# Side-chain changes in an antibody Fv directed at the PP7 capsid protein

A glutamate in a short loop between two strands marks this site on the capsid protein of Pseudomonas phage PP7.

Target sequence: SKTIVLSVGEATRTLTEIQSTADRQIFEEKVGPLVGRLRLTASLRQNGAKTAYRVNLKLDQADVVDCSTSVCGELPKVRYTQVWSHDVTIVANSTEASRKSLYDLTKSLVATSQVEDLVVNLVPLG

Starting Fv: VH: EVTLKESGPALVKPTQTLTLTCTFSGFSQSLSKMTAGWIRQPPGKALEWLANILQYDLKVYNPSLKNRLTISKDTSKNQVVLTMTNMDPVDTATYYCARFKKDVVVVWGQGTMVTVSS VL: DIQMTQSPSSLSASVGDRVTITCLASEDIENYLAWYQQKPGKAPKLLIYAADTLESGVPSRFSGSGSGTDYTLTISSLQPEDFATYYCQQHLEYPLTFGGGTKVEIK

Backbone model:
């Protein structure tokens, strides 16, 4: 089966394909933390006129109430789900080089301290 | 160079709860950022992974034992603690504390033998 | 869960022999395979990870190879200190799982 392996610091998190259709794939952690369980949904679709592709990547992280007291015998409860979504529009006759350029720039953008501040510290781009 | 040392009882009676403590020393970064866990080995048998505790206090348990295991970090004492409930003679094993990087054990503790018998 | 099957379960060899140990995974583990050495009464020690990457300080006579589901640990010229039990472990996904071990004994 297909897998996607993510590495953050000393941790490795592995998502396994649980569903695949003509234009959509879903990956989930089979065994992972109760808090922060990961799910990835990926889609690639072409419009009817065949002039563009729409690519969507959606990473879901579920946070569950941490049981650290006498109530740990109860089922964990989902506190919230955080979602990071990428929506990319690609012109059908674009070159591979131009698509690679956009991909490389996107990686660089997400890696900046400014985007980290925006997402983690909730501070506008500086 | 990180060293790990397990502590806990050598003998436990059936149905009792086992508590094992792993003390980390000799490291330059906080235990809070490290991935640590526990692996056991019954006498003469293969290794079995039990649980990991990751950065951000994320905890992952072997599904075959998930209702019996609790793992935690105490960063102020540089300790990782495993609790295993309802012990049975089949749980007799050497229990190893371990430091993981990318789910590979890079440092093992010396191990502590736990015998479960009446 | 990914099952790991090691073979042989034991072997006898002489100093200087080339030794080969096989580890089979129940599904493709994408080279996420580690090898450990364990001497009697001691904790295991990491030898190889990512199928073929030697851990620092491990002698070059140890090598790893394989892909997909089939992996091999090779000791090119067995030394007296290499008589031990060897375990493979997949590190692709949880639960982390180990092979049953291969005991290497002096002939």

All structures and effects on binding described here are computed predictions, not laboratory measurements. Numbering is sequential along each chain and follows no antibody scheme. Binder residues are labelled heavy-chain or light-chain, and all others belong to the target. Each candidate is compared with the baseline, the best design so far.

## 1. Light-chain E30H

Light-chain Glu30, in CDR-L1, rests against Thr3 and hydrogen-bonds to it. Histidine is predicted to be neutral, leaving the baseline unchanged. It only grazes Ser1 and Thr3, while heavy-chain Lys66 gains contact with Leu34. The original hydrogen bond appears dispensable.

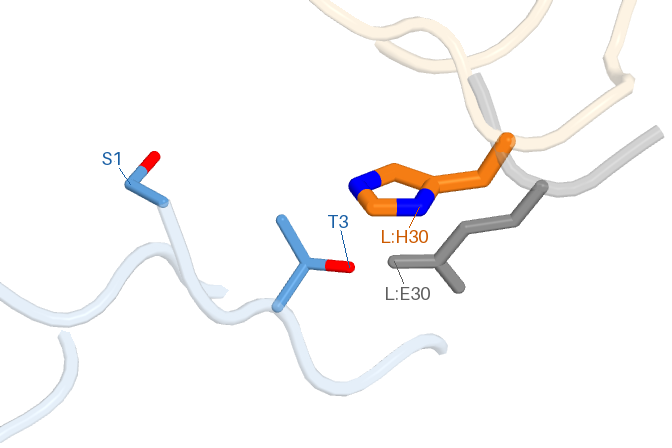
Light-chain E30H beside Ser1 and Thr3, with the old side chain gray, the new one orange and target residues blue. The close-ups each come from a single predicted structure, whose polar contacts are dashed; only those that persist from model to model count as bonds in the text.

## 2. Heavy-chain F100E

Heavy-chain Phe100, in CDR-H3, makes only marginal contact with Glu10. With glutamate, predicted affinity is far lower. No reliable binding arrangement emerges, so repulsion from Glu10 is only a plausible explanation.

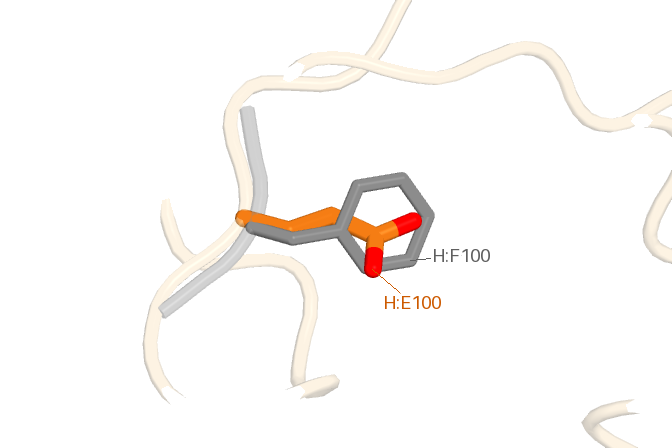
Heavy-chain F100E, with the old binder superimposed on the new pose.

## 3. Light-chain E93K

Light-chain Glu93, in CDR-L3, contacts Thr14, hydrogen-bonds to Thr16 and forms a salt bridge with Lys30. Reversing its charge leaves predicted affinity about the same, and the baseline stands. Lysine keeps both threonine contacts, and heavy-chain Lys59 and Tyr61 reach Leu34. The lost salt bridge seems inessential.

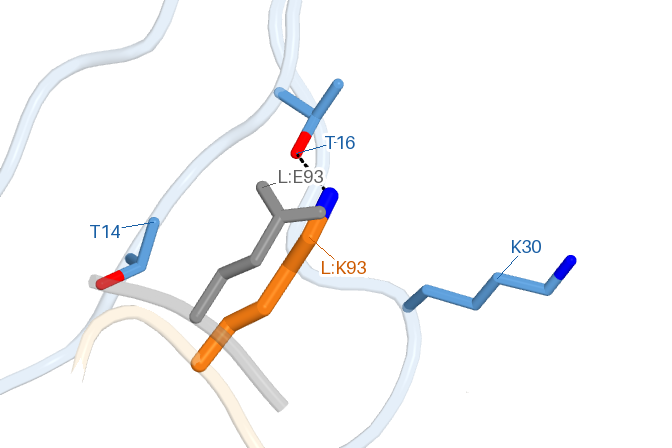
Light-chain E93K with Thr14, Thr16 and Lys30.

## 4. Light-chain Y94L

Light-chain Tyr94, in CDR-L3, lies against Val31. The leucine candidate is expected to be a much weaker binder. Its placement is too uncertain to assign contacts, but a branched side chain may substitute poorly for the broad ring.

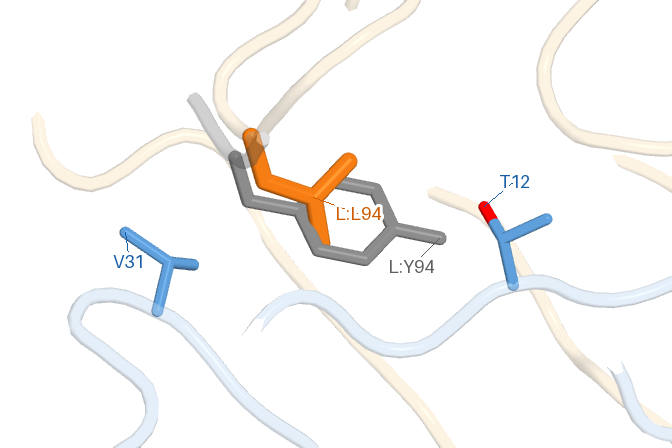
Light-chain Y94L with Thr12 and Val31.

## 5. Light-chain P95Y

The adjacent light-chain Pro95 also meets Val31. Tyrosine is predicted to be strongly deleterious. The complex cannot be modelled with confidence; the added bulk or the loss of proline's backbone constraint may distort CDR-L3.

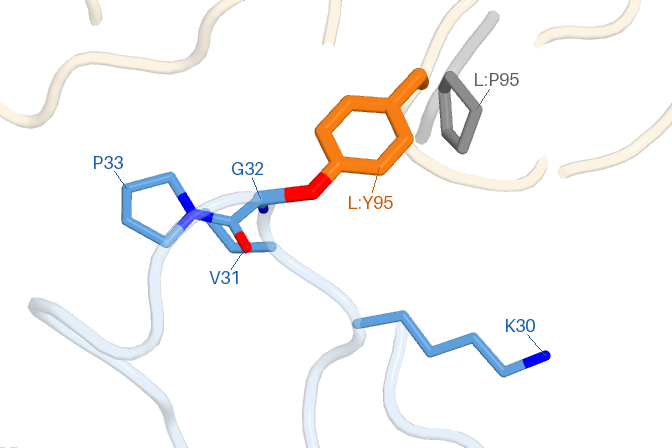
Light-chain P95Y with Lys30, Val31, Gly32 and Pro33.

## 6. Light-chain E30T

Threonine replaces light-chain Glu30, the hydrogen-bond partner of Thr3. Predicted affinity is essentially unchanged, and the baseline keeps glutamate. The shorter residue makes no persistent target contact, again suggesting that this position contributes little.

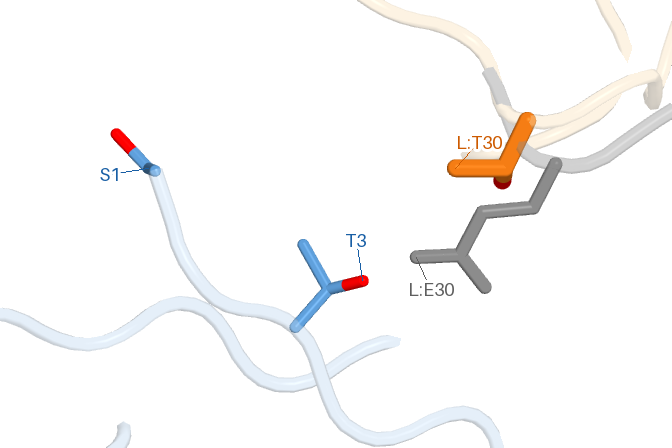
Light-chain E30T with Ser1 and Thr3.

## 7. Light-chain E93M

Methionine replaces light-chain Glu93, which engages Thr14, Thr16 and Lys30. The change is predicted to be slightly beneficial and enters the baseline. Only the Thr14 contact remains. A flexible nonpolar chain may suit that threonine's methyl group while costing less to desolvate than glutamate or lysine.

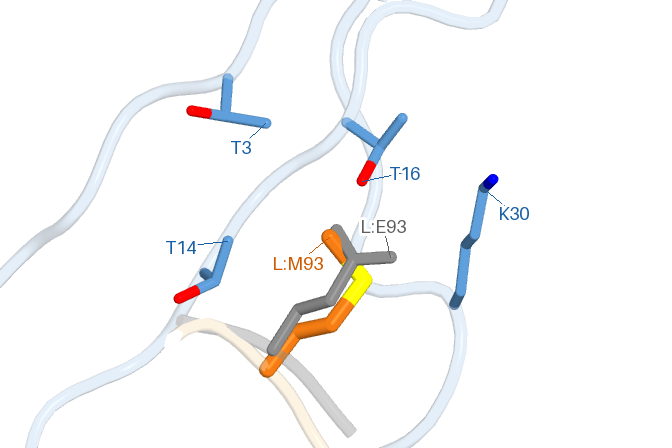
Light-chain E93M with Thr3, Thr14, Thr16 and Lys30.

## 8. Heavy-chain D103N

In the current baseline, heavy-chain Asp103 of CDR-H3 hydrogen-bonds to Thr12. The asparagine candidate is expected to be a stronger binder and becomes the baseline. The amide merely brushes Thr12, while heavy-chain Met34 gains contact with Glu10. Removing negative charge from a loop that holds Glu10 may outweigh the lost bond.

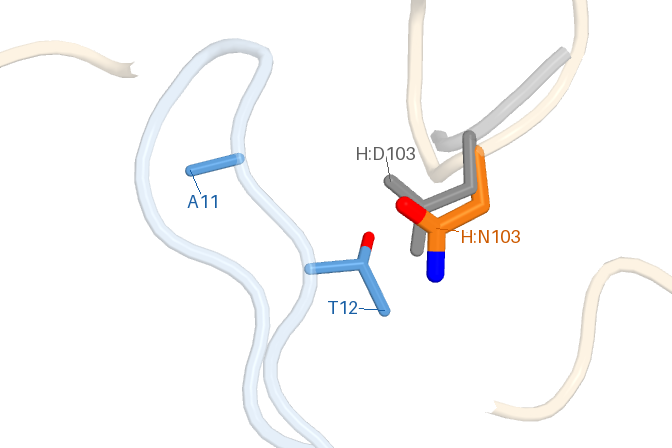
Heavy-chain D103N with Ala11 and Thr12.

## 9. Light-chain Y94S

This change removes the ring that light-chain Tyr94 sets against Val31. Predicted affinity is probably lower, so tyrosine stays. Serine still touches Val31, now joined by heavy-chain Val60, while heavy-chain Lys59 and Tyr61 reach target Asp66 and Ser68, respectively. These gains do not explain the outcome, although both replacements point to a role for the ring.

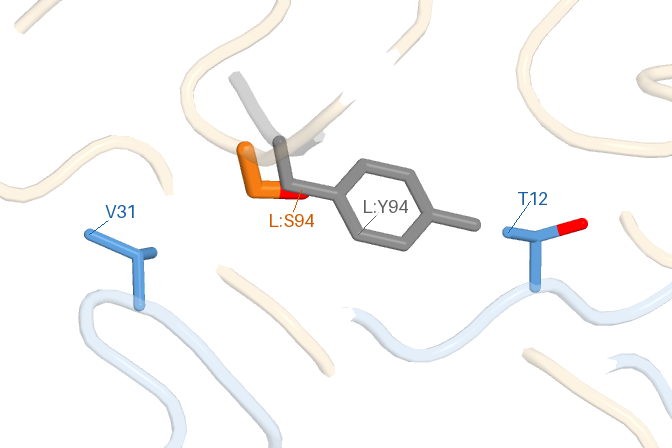
Light-chain Y94S with Thr12 and Val31.

## 10. Heavy-chain F100N

Asparagine replaces heavy-chain Phe100, which skims Glu10. The change is predicted to be neutral and is not retained. The glancing contact persists, though packing is lost between heavy-chain Met34 and Glu10 and between light-chain Leu92 and Thr14. An aromatic ring seems unnecessary here.

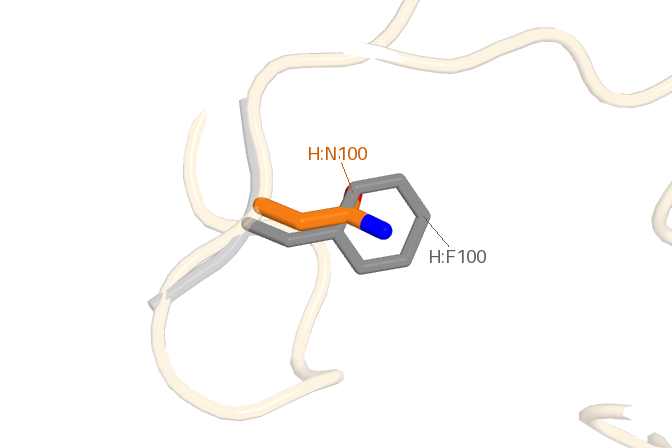
Close-up of heavy-chain F100N.

## 11. Heavy-chain F100L

Heavy-chain Phe100, at the fringe of Glu10, now becomes leucine. Predicted affinity is similar, and the baseline holds. Leucine likewise grazes Glu10. Heavy-chain Asn67 reaches Cys67, Ser68 and Cys72, while heavy-chain Met34 leaves Glu10 and light-chain Tyr32 leaves Val5. Tolerance of both uncharged replacements suggests that glutamate's charge causes its penalty, though that result comes from an earlier baseline.

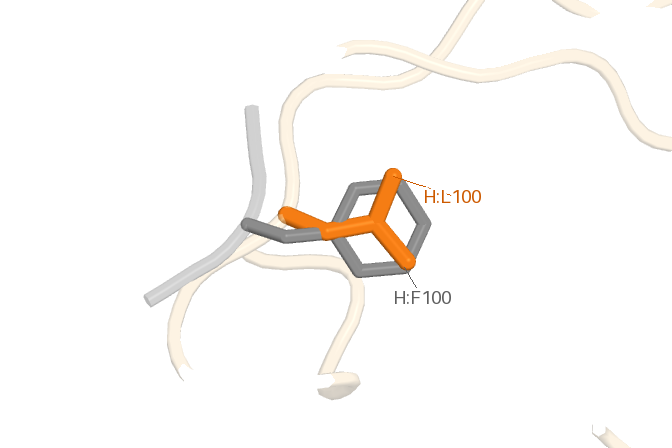
Close-up of heavy-chain F100L.

## 12. Heavy-chain T35V

Heavy-chain Thr35, in CDR-H1, sits against Glu10 and makes a backbone hydrogen bond to it. With valine, predicted affinity is higher, and the change is carried forward. Valine preserves both interactions and also touches Ala11. Heavy-chain Leu54 reaches Arg13, and heavy-chain Gln55 and Asn103 hydrogen-bond to the target backbone at Val8 and Thr12, respectively. Exchanging a hydroxyl for a methyl may seat the target loop more snugly.

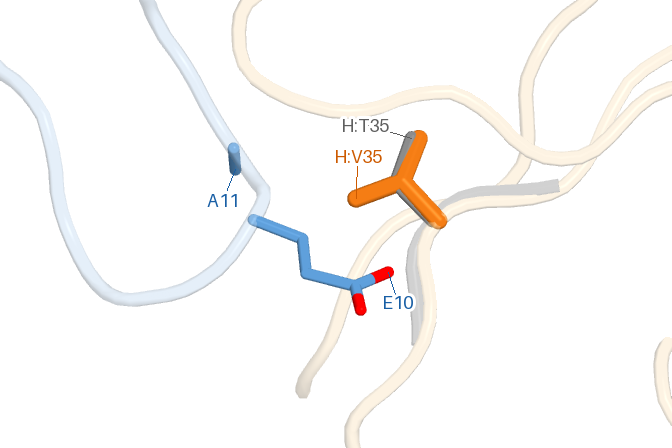
Heavy-chain T35V with Glu10 and Ala11.

## 13. Heavy-chain K101R

Heavy-chain Lys101, in CDR-H3, lies alongside Glu10. The arginine candidate is expected to bind about equally well and is not adopted. It adds a salt bridge to Glu10, but heavy-chain Gln29 loses its hydrogen bond there, so one interaction may simply replace another.

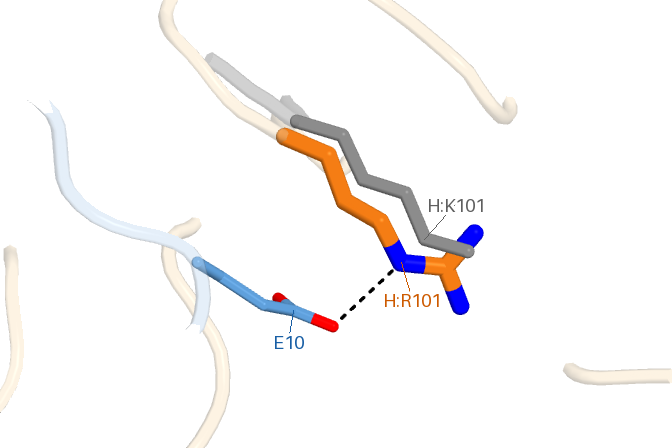
Heavy-chain K101R with Glu10.

## 14. Light-chain L92S

Light-chain Leu92, in CDR-L3, holds Thr14 through packing and a backbone hydrogen bond. Serine is predicted to be deleterious. The bond survives but the packing disappears, as does that of heavy-chain Leu54 against Arg13 and light-chain Glu30 against Thr3. Serine probably offers too little nonpolar surface.

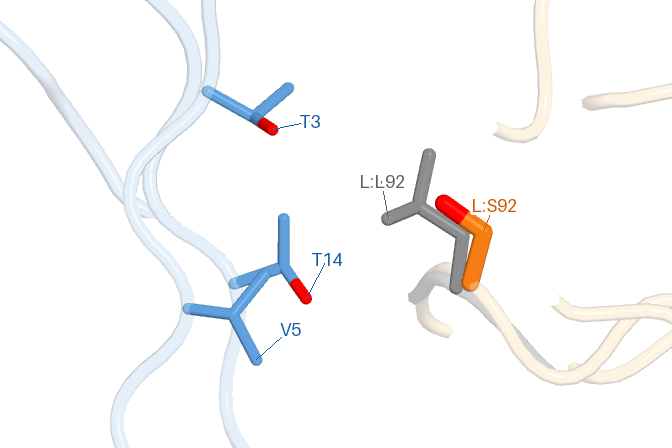
Light-chain L92S with Thr3, Val5 and Thr14.

## 15. Light-chain L92M

Methionine takes the place of light-chain Leu92 against Thr14. Predicted affinity is slightly lower, so leucine remains. As with serine, the backbone bond persists and the same packing is lost. Those contacts do not explain the milder penalty; methionine may preserve some hydrophobic benefit without matching leucine's branched shape.

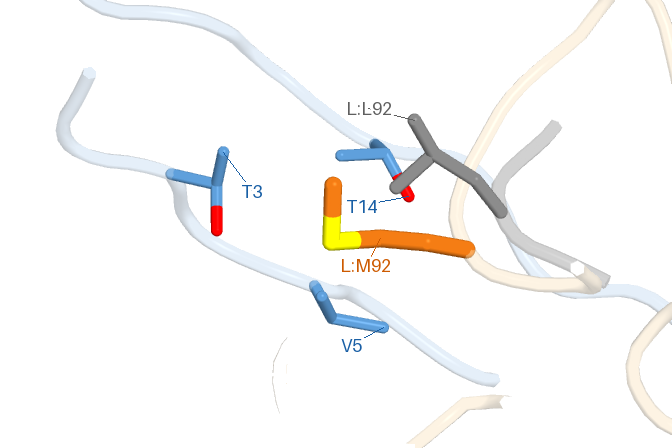
Light-chain L92M with Thr3, Val5 and Thr14.

## 16. Heavy-chain Q55K

Heavy-chain Gln55, in CDR-H2, hydrogen-bonds to the Val8 backbone. The lysine candidate is expected to be a weaker binder. Lysine finds no lasting partner, and heavy-chain Asp57 approaches the similarly charged Asp66. The lost bond and possible repulsion may outweigh new contacts with Leu34 and Val35 of the target.

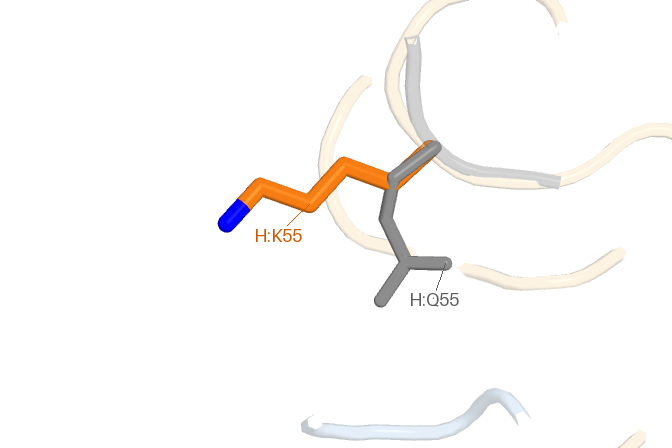
Heavy-chain Q55K, with the old binder overlaid on the new pose.

## 17. Heavy-chain R99L

Heavy-chain Arg99, in CDR-H3, forms a salt bridge with Glu10. Predicted affinity is lower with leucine, which has no stable target contact. Heavy-chain Gln29 and Val35 also lose their hydrogen bonds to Glu10, and heavy-chain Met34 loses its packing there, although contacts appear elsewhere. Arginine may position Glu10 for these other partners.

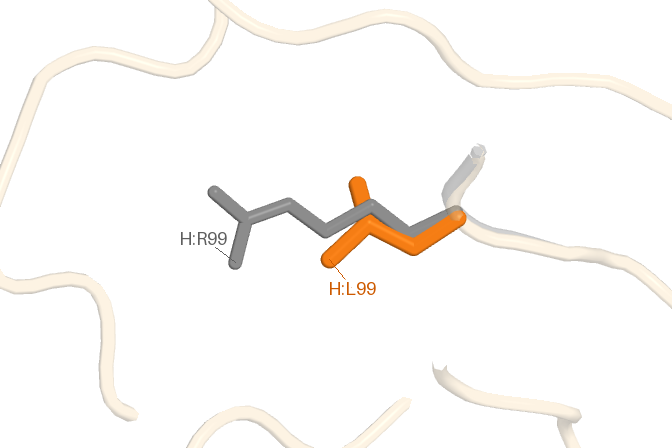
Heavy-chain R99L, with the old binder superimposed on the new pose.

## The resulting design and the target's preferences

The best design combines heavy-chain T35V+D103N with light-chain E93M. It is expected to be a far stronger binder than the starting Fv, and its interface is modelled with moderate confidence.

Final Fv: VH: EVTLKESGPALVKPTQTLTLTCTFSGFSQSLSKMVAGWIRQPPGKALEWLANILQYDLKVYNPSLKNRLTISKDTSKNQVVLTMTNMDPVDTATYYCARFKKNVVVVWGQGTMVTVSS VL: DIQMTQSPSSLSASVGDRVTITCLASEDIENYLAWYQQKPGKAPKLLIYAADTLESGVPSRFSGSGSGTDYTLTISSLQPEDFATYYCQQHLMYPLTFGGGTKVEIK

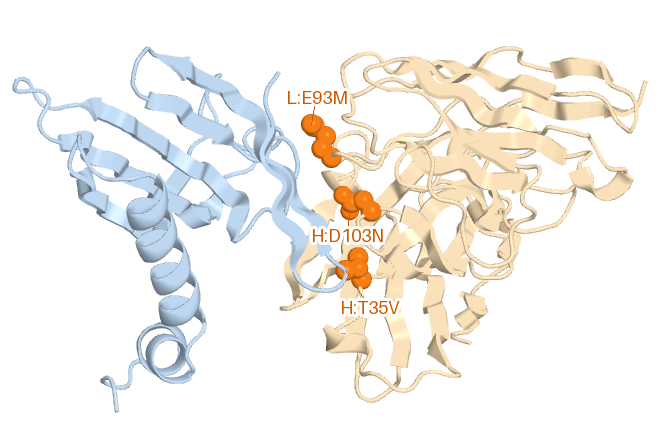
The whole final complex, with the target pale blue, the binder pale orange and side chains that differ from the start as orange spheres.

The predictions favor a binder that surrounds Glu10, with a salt bridge from heavy-chain Arg99 and hydrogen bonds from heavy-chain Gln29 and the backbone at heavy-chain positions 35 and 102. Nearby, they prefer nonpolar valine at heavy-chain position 35 and neutral amides at heavy-chain positions 55 and 103, which bond to the target backbone. In the light chain, they favor leucine at 92 and, slightly, methionine at 93 against Thr14, with tyrosine at 94 and proline at 95 against Val31.

Light-chain position 30 tolerates histidine or threonine, heavy-chain position 100 accepts asparagine or leucine, and heavy-chain position 101 takes lysine or arginine. The predictions argue against acidic residues at heavy-chain positions 100 and 103, lysine at heavy-chain position 55, removing heavy-chain Arg99, and reshaping light-chain Leu92, Tyr94 or Pro95.